A nanobody against the C-terminal domain of an LmrA/YxaF-like regulator

Our target is a Streptosporangiales protein containing a transcriptional regulator LmrA/YxaF-like C-terminal domain, and the sequence here may be just one domain of it. The site is a largely helical, hydrophobic surface that also presents arginine side chains. All structures and binding outcomes here are computed estimates, and none has been checked by experiment.

The target sequence is: MDGCPVTTTALETVGRAPDIQQAVAQAFEHWRGLVSDRLRRAGIAEDDARDLACTVINTLEGAELAAQFSRTEKPLEIAGTHLARLINSYR

The starting nanobody, 116 residues long, is: QLQLVESGGGLVQAGGSMRLSCAASGTIFLFEVGWHRQAPGKQRELVAKIDYGGPDYDDSVKGRFTISRDNTKNTVYLQMNSLKVEDTAVYYCAATSILQPSETYWGQGTQVTVSS

The predicted pose of the binder on its target:
């Protein structure tokens, strides 16, 4: 996953541009919805799928930031491995 | 940019088995990954795909092919059993972002030739 322009914009504008902040918040909610839908199709209960989707998106965005600073994909590989184990624990 | 590299293709006799691998240069966790094939003179067609909803197969390969995914190696596999001459094609791995469905990455393809 290459750097996410939505996350970069959010970090640069927090507290300074309400219109941009709202658009960024809507994008994150949309992404959580997409992940949540896939988790529900995998048989995970609605409330768990919603909370897991939040965890997935937050963890991968943080891992993407870490990957950029370290100039390696390793943080994303680690995050993906452990998120998969976490999700499987709900199946 | 995600890069995909297919391997495992080659020549096999009808009735035989072969396993294709698709190795990704980064995490494929938020991707739907599939195998497509293109026989000479034909359009590229979806063979199998996998995401959190599980695998999905074209009717022509159901029961003979199995797609699986190893997130720890960022690799997707296609196990092909009971191969037929009509399975002869170039096989391509494709990964489509769950978050941005217009974001699709393709591998270079690997040739599978099934001889009678």
């Amino acid at each position: 996953m290459d750097g996410c322009p939505v996350t970069t914009t959010a970090l640069e504008t927090v507290g300074r541009a309400p219109d941009i902040q709202q658009a960024v918040a809507q994008a994150f909610e949309h992404w959580r919805g997409l992940v949540s839908d896939r988790l529900r199709r995998a048989g995970i209960a609605e409330d768990d799928a919603r909370d897991l989707a939040c965890t997935v998106i937050n963890t991968l965005e943080g891992a993407e930031l870490a990957a950029q600073f370290s100039r390696t994909e390793k943080p994303l590989e680690i995050a993906g491995t452990h998120l998969a184990r976490l999700i499987n624990s709900y199946r | 940019q995600l890069q995909l590299v297919e391997s495992g293709g080659g020549l096999v006799q009808a009735g035989g088995s072969m396993r294709l691998s698709c190795a990704a240069s980064g995490t494929i966790f938020l991707f739907e990954v599939g195998w497509h094939r293109q026989a000479p003179g034909k359009q590229r067609e979806l063979v199998a795909k996998i995401d959190y909803g599980g695998p999905d197969y074209d009717d022509s390969v159901k029961g003979r092919f199995t797609i699986s995914r190893d997130n720890t190696k960022n690799t997707v596999y296609l196990q092909m059993n009971s191969l037929k001459v009509e399975d002869t094609a170039v096989y391509y791995c494709a990964a489509t972002s769950i978050l941005q469905p217009s974001e699709t990455y393709w591998g270079q393809g690997t040739q599978v030739t099934v001889s009678s």

Numbering runs sequentially along each chain and follows no antibody scheme. In the binder's CDR1, Thr27 rests on target Leu76, Phe29 spreads over a hydrophobic patch around Leu83, and Leu30 meets Leu60. Target Arg38 forms salt bridges with binder Glu32 in CDR1 and Asp51 in CDR2, while binder Tyr52 and Ile98 lie against it. In CDR3, Leu99 contacts target Trp31, Leu34 and Ile57. This design is our first baseline, and a variant takes over only by improving on the baseline.

We begin with threonine 27 to aspartate and aspartate 51 to asparagine, which give a far poorer predicted binder. No reliable bound arrangement emerges. Asparagine lacks the charge that pairs with target Arg38, and the new aspartate would put a charge beside nonpolar target Leu76. Either could be responsible, and we keep neither.

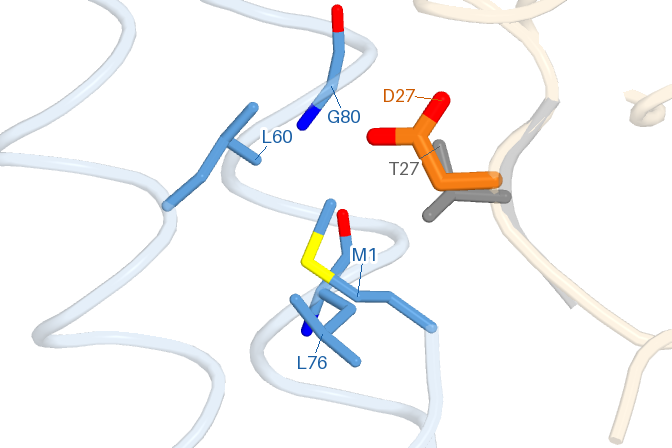
Threonine 27 to aspartate is overlaid on the baseline pose, with the old side chain gray, the new one orange, and target Leu60, Leu76 and Gly80 blue. The close-ups each come from a single predicted structure, whose polar contacts are dashed; the description keeps to bonds found in a majority of the models.

Changing isoleucine 98 to leucine leaves the design about level by the score. Isoleucine leans on target Arg38, whereas leucine only grazes target Leu34, and binder Glu32 loses its salt bridge. These contacts do not explain why so little changes. Isoleucine stays.

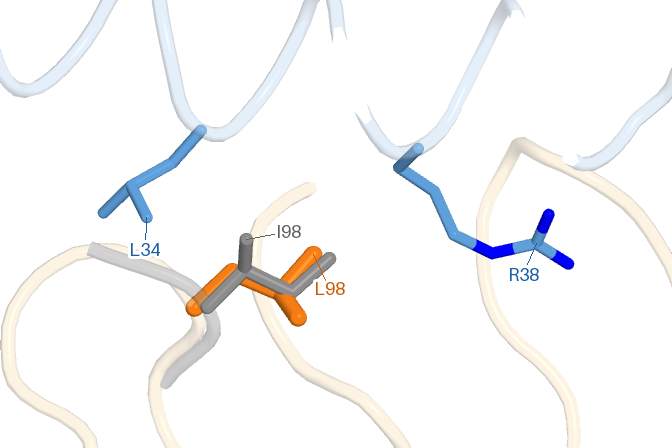
Isoleucine 98 to leucine is shown beside target Leu34 and Arg38.

Next come leucine 30 to tryptophan and glycine 54 to proline, and this variant is superior by the score. The large ring keeps target Leu60 and adds Val56 and Leu83. Proline brushes target Arg41 and Ala42, where glycine has no lasting contact, and may also stiffen CDR2. Elsewhere, binder Thr27 gains target Glu77, while framework Thr72 loses target Thr81. We cannot divide the credit, and both replacements enter the baseline.

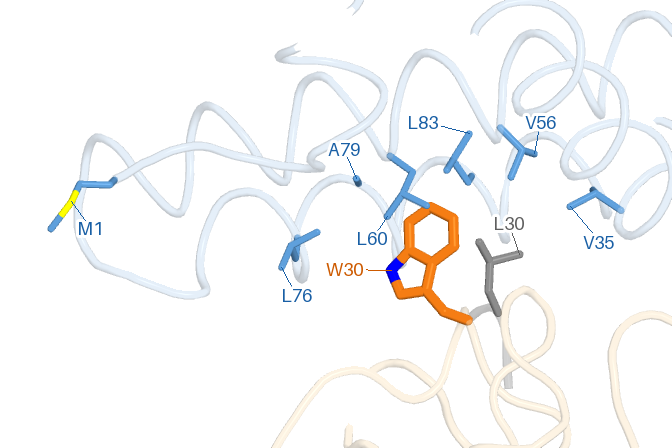
Leucine 30 to tryptophan appears among target residues including Val56, Leu60 and Leu83.

With phenylalanine 29 to leucine and tyrosine 52 to isoleucine, we get a much poorer predicted binder, whose placement is uncertain. In the baseline, Phe29 covers the patch around target Leu83, while Tyr52 lies against target Arg38 and Leu39 and makes a backbone hydrogen bond with Arg91. Removing both rings may cost too much packing in this setting. The baseline stands.

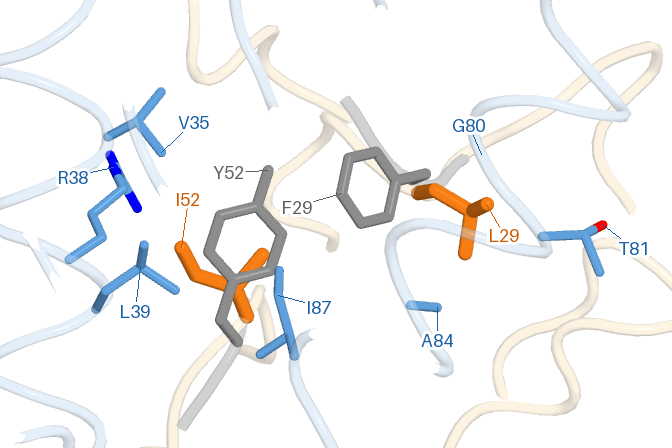
Phenylalanine 29 to leucine and tyrosine 52 to isoleucine are overlaid on the baseline pose near target Arg38, Leu39, Ala84 and Ile87.

Aspartate 51 to glutamine with tyrosine 52 to methionine is far inferior by the score, and is dropped. There is no dependable complex to inspect. Both original residues engage target Arg38, so the variant plausibly suffers from losing a negative charge and a flat ring suited to that arginine.

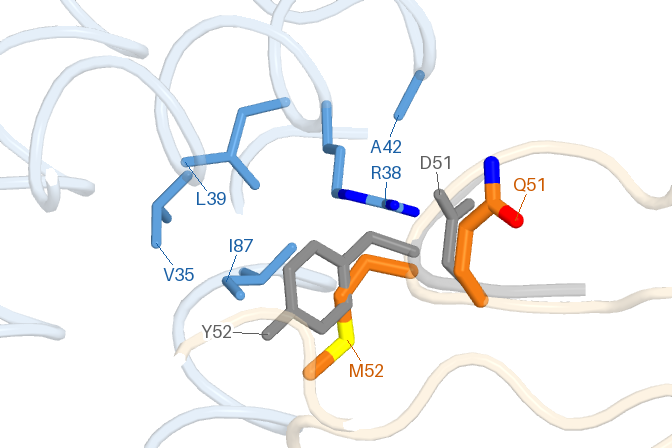
Aspartate 51 to glutamine and tyrosine 52 to methionine are placed on the baseline pose by target Arg38, Leu39 and Ile87.

Now take phenylalanine 29 to methionine and glutamate 32 to asparagine. The result is a far poorer predicted binder with no convincing position on the target. Methionine is more flexible than the ring it replaces, and neutral asparagine cannot reproduce the salt bridge to target Arg38. Their effects cannot be separated, and neither is retained.

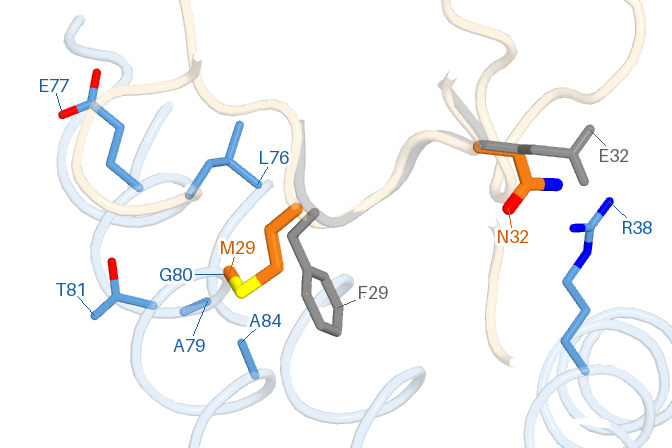
Phenylalanine 29 to methionine and glutamate 32 to asparagine are superimposed on the baseline pose with target Arg38, Gly80 and Ala84.

Pairing aspartate 51 to tyrosine with proline 54 to asparagine makes the design greatly inferior by the score. Its bound geometry is unresolved. A bulky neutral ring replaces a salt-bridge partner of target Arg38, and the loop loses proline's restraint. All three variants lacking Asp51 fare badly, which suggests its charge matters, although each carries a second replacement. We stay with the baseline.

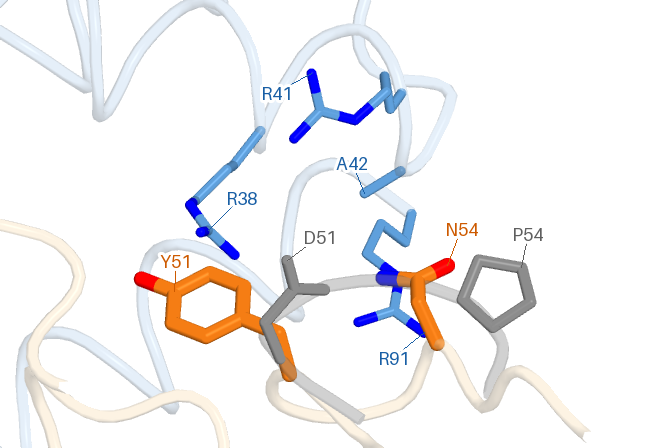
Aspartate 51 to tyrosine and proline 54 to asparagine are overlaid on the baseline pose near target Arg38, Arg41, Ala42 and Arg91.

Returning tryptophan 30 to leucine while changing leucine 99 to isoleucine yields a better predicted binder. Both positions actually touch less: residue 30 keeps target Leu60 but releases Val56 and Leu83, and residue 99 keeps target Trp31 but releases Ile57. Binder Thr27 also loses target Glu77. However, binder Ile98 gains target Val35, and framework Thr72 forms a hydrogen bond with target Thr81, so the nanobody may settle more comfortably overall. This becomes the baseline, with Pro54 still in place.

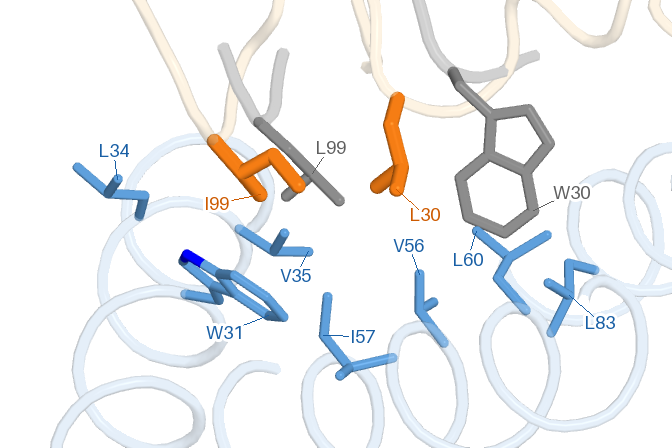
Tryptophan 30 to leucine and leucine 99 to isoleucine are shown with target Trp31, Val56, Ile57, Leu60 and Leu83.

The variant with glutamate 32 to glutamine and isoleucine 98 to methionine is far inferior by the score, and cannot be placed with confidence. Glutamine preserves glutamate's size but removes the charge facing target Arg38. Methionine puts a flexible chain where branched isoleucine fits against target Leu34, Val35 and Arg38. Both may contribute, and both are set aside.

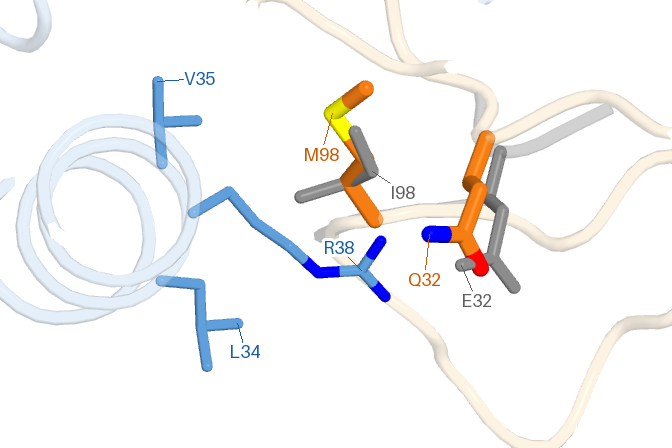
Glutamate 32 to glutamine and isoleucine 98 to methionine are placed on the baseline pose beside target Leu34, Val35 and Arg38.

Phenylalanine 29 to leucine, on its own, produces a better predicted binder. Leucine holds on to target Leu83 and Ala84 while giving up Val56, Gly80 and Ile87, and framework Thr72 trades its hydrogen bond to target Thr81 for packing. Perhaps the smaller side chain sits more easily against this helix. We carry it forward, noting that the same replacement appeared earlier in an unfavorable pair, so a pair's result need not apply to each member.

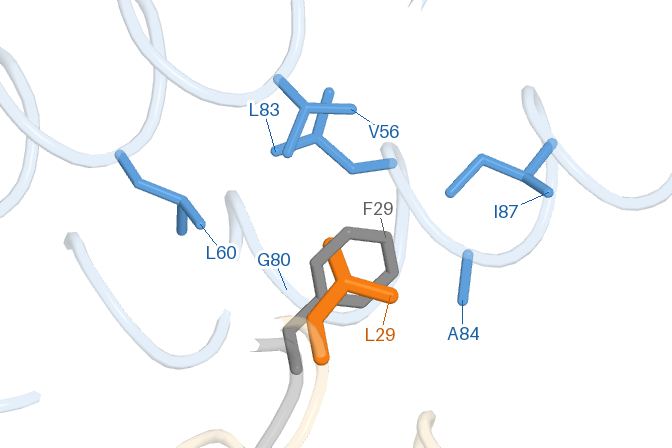
Phenylalanine 29 to leucine is seen against target Val56, Leu60, Gly80, Leu83, Ala84 and Ile87.

Glutamate 32 to arginine plus tyrosine 52 to aspartate gives a much poorer predicted binder, with no trustworthy complex. Arginine would bring like charge toward target Arg38. Aspartate would put a short, charged group where tyrosine now covers target Leu39 and Ile87 as well as Arg38. Repulsion and lost packing are both reasonable suspects, and the baseline is unchanged.

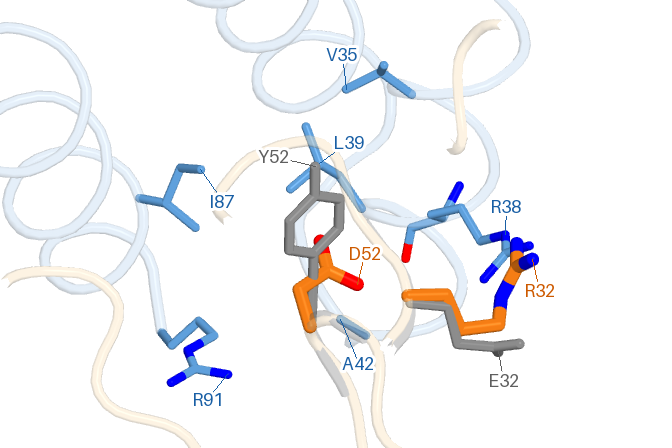
Glutamate 32 to arginine and tyrosine 52 to aspartate are superimposed on the baseline pose near target Arg38, Leu39, Ile87 and Arg91.

With aspartate 56 to glutamate and isoleucine 99 to leucine, predicted binding is about the same. Neither acid at binder position 56 makes a persistent target contact. Leu99 keeps target Trp31 and reaches Ile57, but binder Leu30 loses its own contact with Ile57, so the changes may offset each other. Neither replacement is adopted.

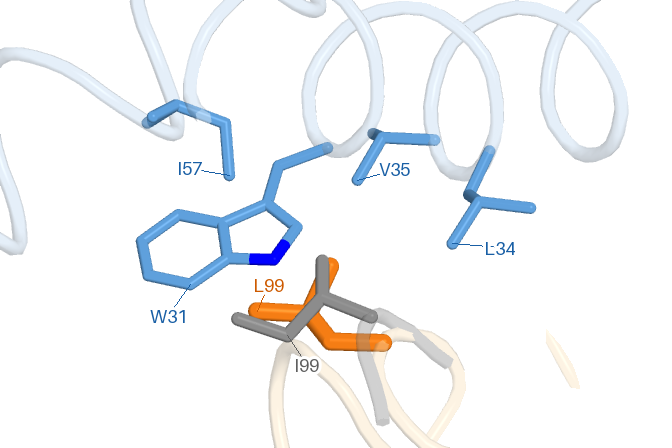
Isoleucine 99 to leucine appears beside target Trp31, Leu34, Val35 and Ile57.

Combining tyrosine 52 to isoleucine with isoleucine 99 to leucine is inferior by the score. Ile52 still meets target Arg38 and Leu39, but loses Ile87 and the backbone hydrogen bond with Arg91. Binder Ile98 also leaves target Leu34 and Val35, while binder Leu99 again reaches target Ile57. Since Leu99 is tolerated in the previous variant, the missing tyrosine is the likelier cause, and we keep the baseline.

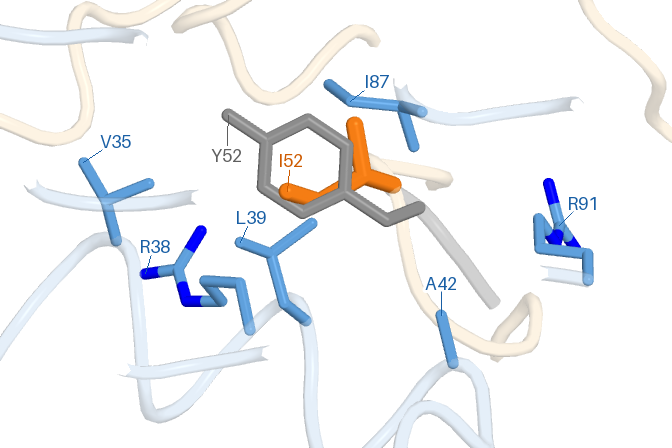
Tyrosine 52 to isoleucine is shown with target Arg38, Leu39, Ile87 and Arg91.

Threonine 27 to histidine and glutamate 32 to alanine together make a poorer predicted binder. Histidine rests on target Leu60, whereas threonine only skims Leu76 and Gly80. Alanine scarcely reaches target Arg38 and forms no salt bridge. That loss probably outweighs anything histidine adds, and the pair is discarded.

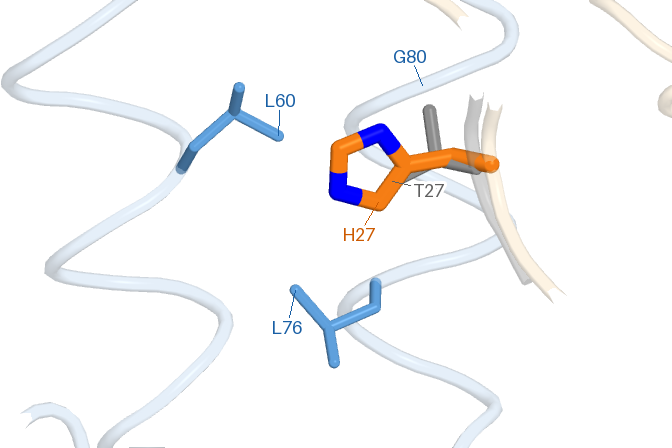
Threonine 27 to histidine is drawn near target Leu60, Leu76 and Gly80.

Changing leucine 29 to phenylalanine and isoleucine 99 to lysine leaves the design inferior by the score. The ring regains its broad footprint, and lysine adds a salt bridge to target Glu61 while keeping Trp31. Yet binder Leu30 loses target Ile57, and framework Asn71 loses target Ala84. Restoring phenylalanine undoes a favorable replacement, so we cannot tell whether lysine itself does harm. The baseline holds.

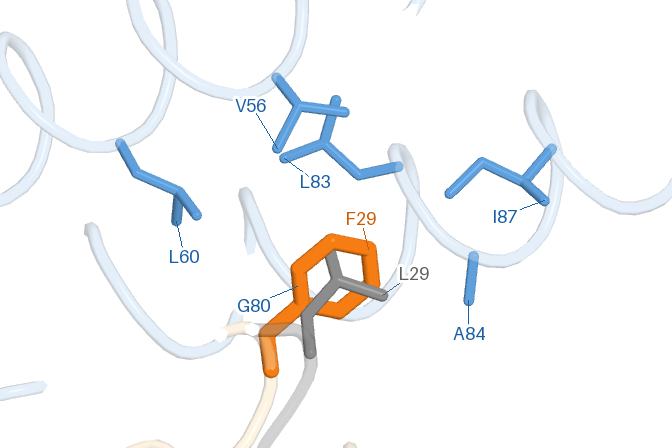
Leucine 29 to phenylalanine appears among target Val56, Leu60, Gly80, Leu83, Ala84 and Ile87.

The single replacement of glutamate 32 to tyrosine gives a far poorer predicted binder. The salt bridge to target Arg38 gives way to a glancing contact. Binder Leu30, Asn71 and Ile98 also lose target Ile57, Ala84 and Val35, respectively. Here the effect belongs to position 32 alone, probably through lost charge and perhaps through added bulk. Glutamate stays.

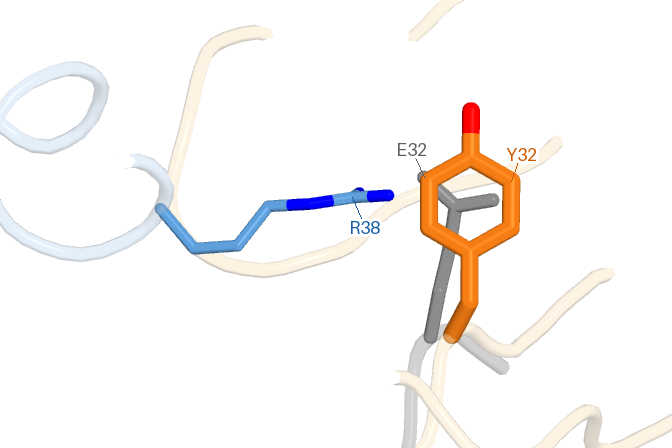
Glutamate 32 to tyrosine is shown next to target Arg38.

The best design overall therefore differs from the start by phenylalanine 29 to leucine, glycine 54 to proline and leucine 99 to isoleucine. It is a far better predicted binder than the starting nanobody, and its interface is modelled with moderate confidence.

Its sequence is: QLQLVESGGGLVQAGGSMRLSCAASGTILLFEVGWHRQAPGKQRELVAKIDYGPPDYDDSVKGRFTISRDNTKNTVYLQMNSLKVEDTAVYYCAATSIIQPSETYWGQGTQVTVSS

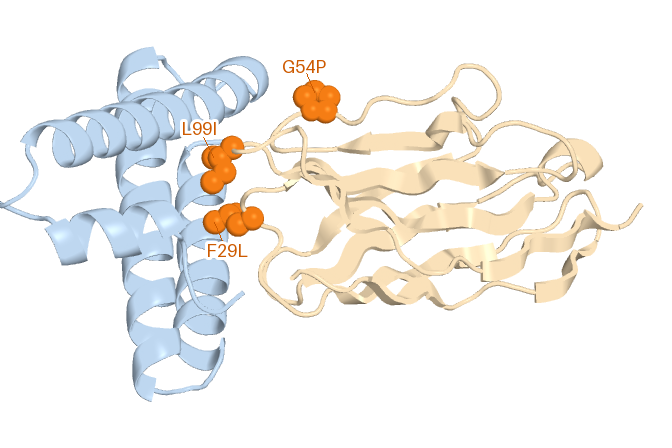
The whole final complex has the target in pale blue and the binder in pale orange, with side chains that differ from the start as orange spheres.

So what does this target want? The predictions favor surrounding target Arg38 with acidic side chains at binder positions 32 and 51, with the most direct evidence for Glu32. Beside them, they favor tyrosine at 52, spanning target Arg38, Leu39 and Ile87. Proline at 54 accompanies the improvements, though its contribution is never isolated.

On the hydrophobic surface, they favor medium-sized aliphatic side chains: binder Leu29 on target Leu83 and Ala84, Leu30 on target Ile57 and Leu60, Ile98 on target Leu34, Val35 and Arg38, and Ile99 on target Trp31. Leucine appears tolerable at 98 or 99, and framework Asn71 and Thr72 add contacts with target Ala84 and Thr81. The predictions argue against neutralizing either acid, putting a positive charge at 32, or removing the ring at 52. They also caution against choosing a larger side chain simply because it touches more, since at position 29 they prefer leucine to phenylalanine.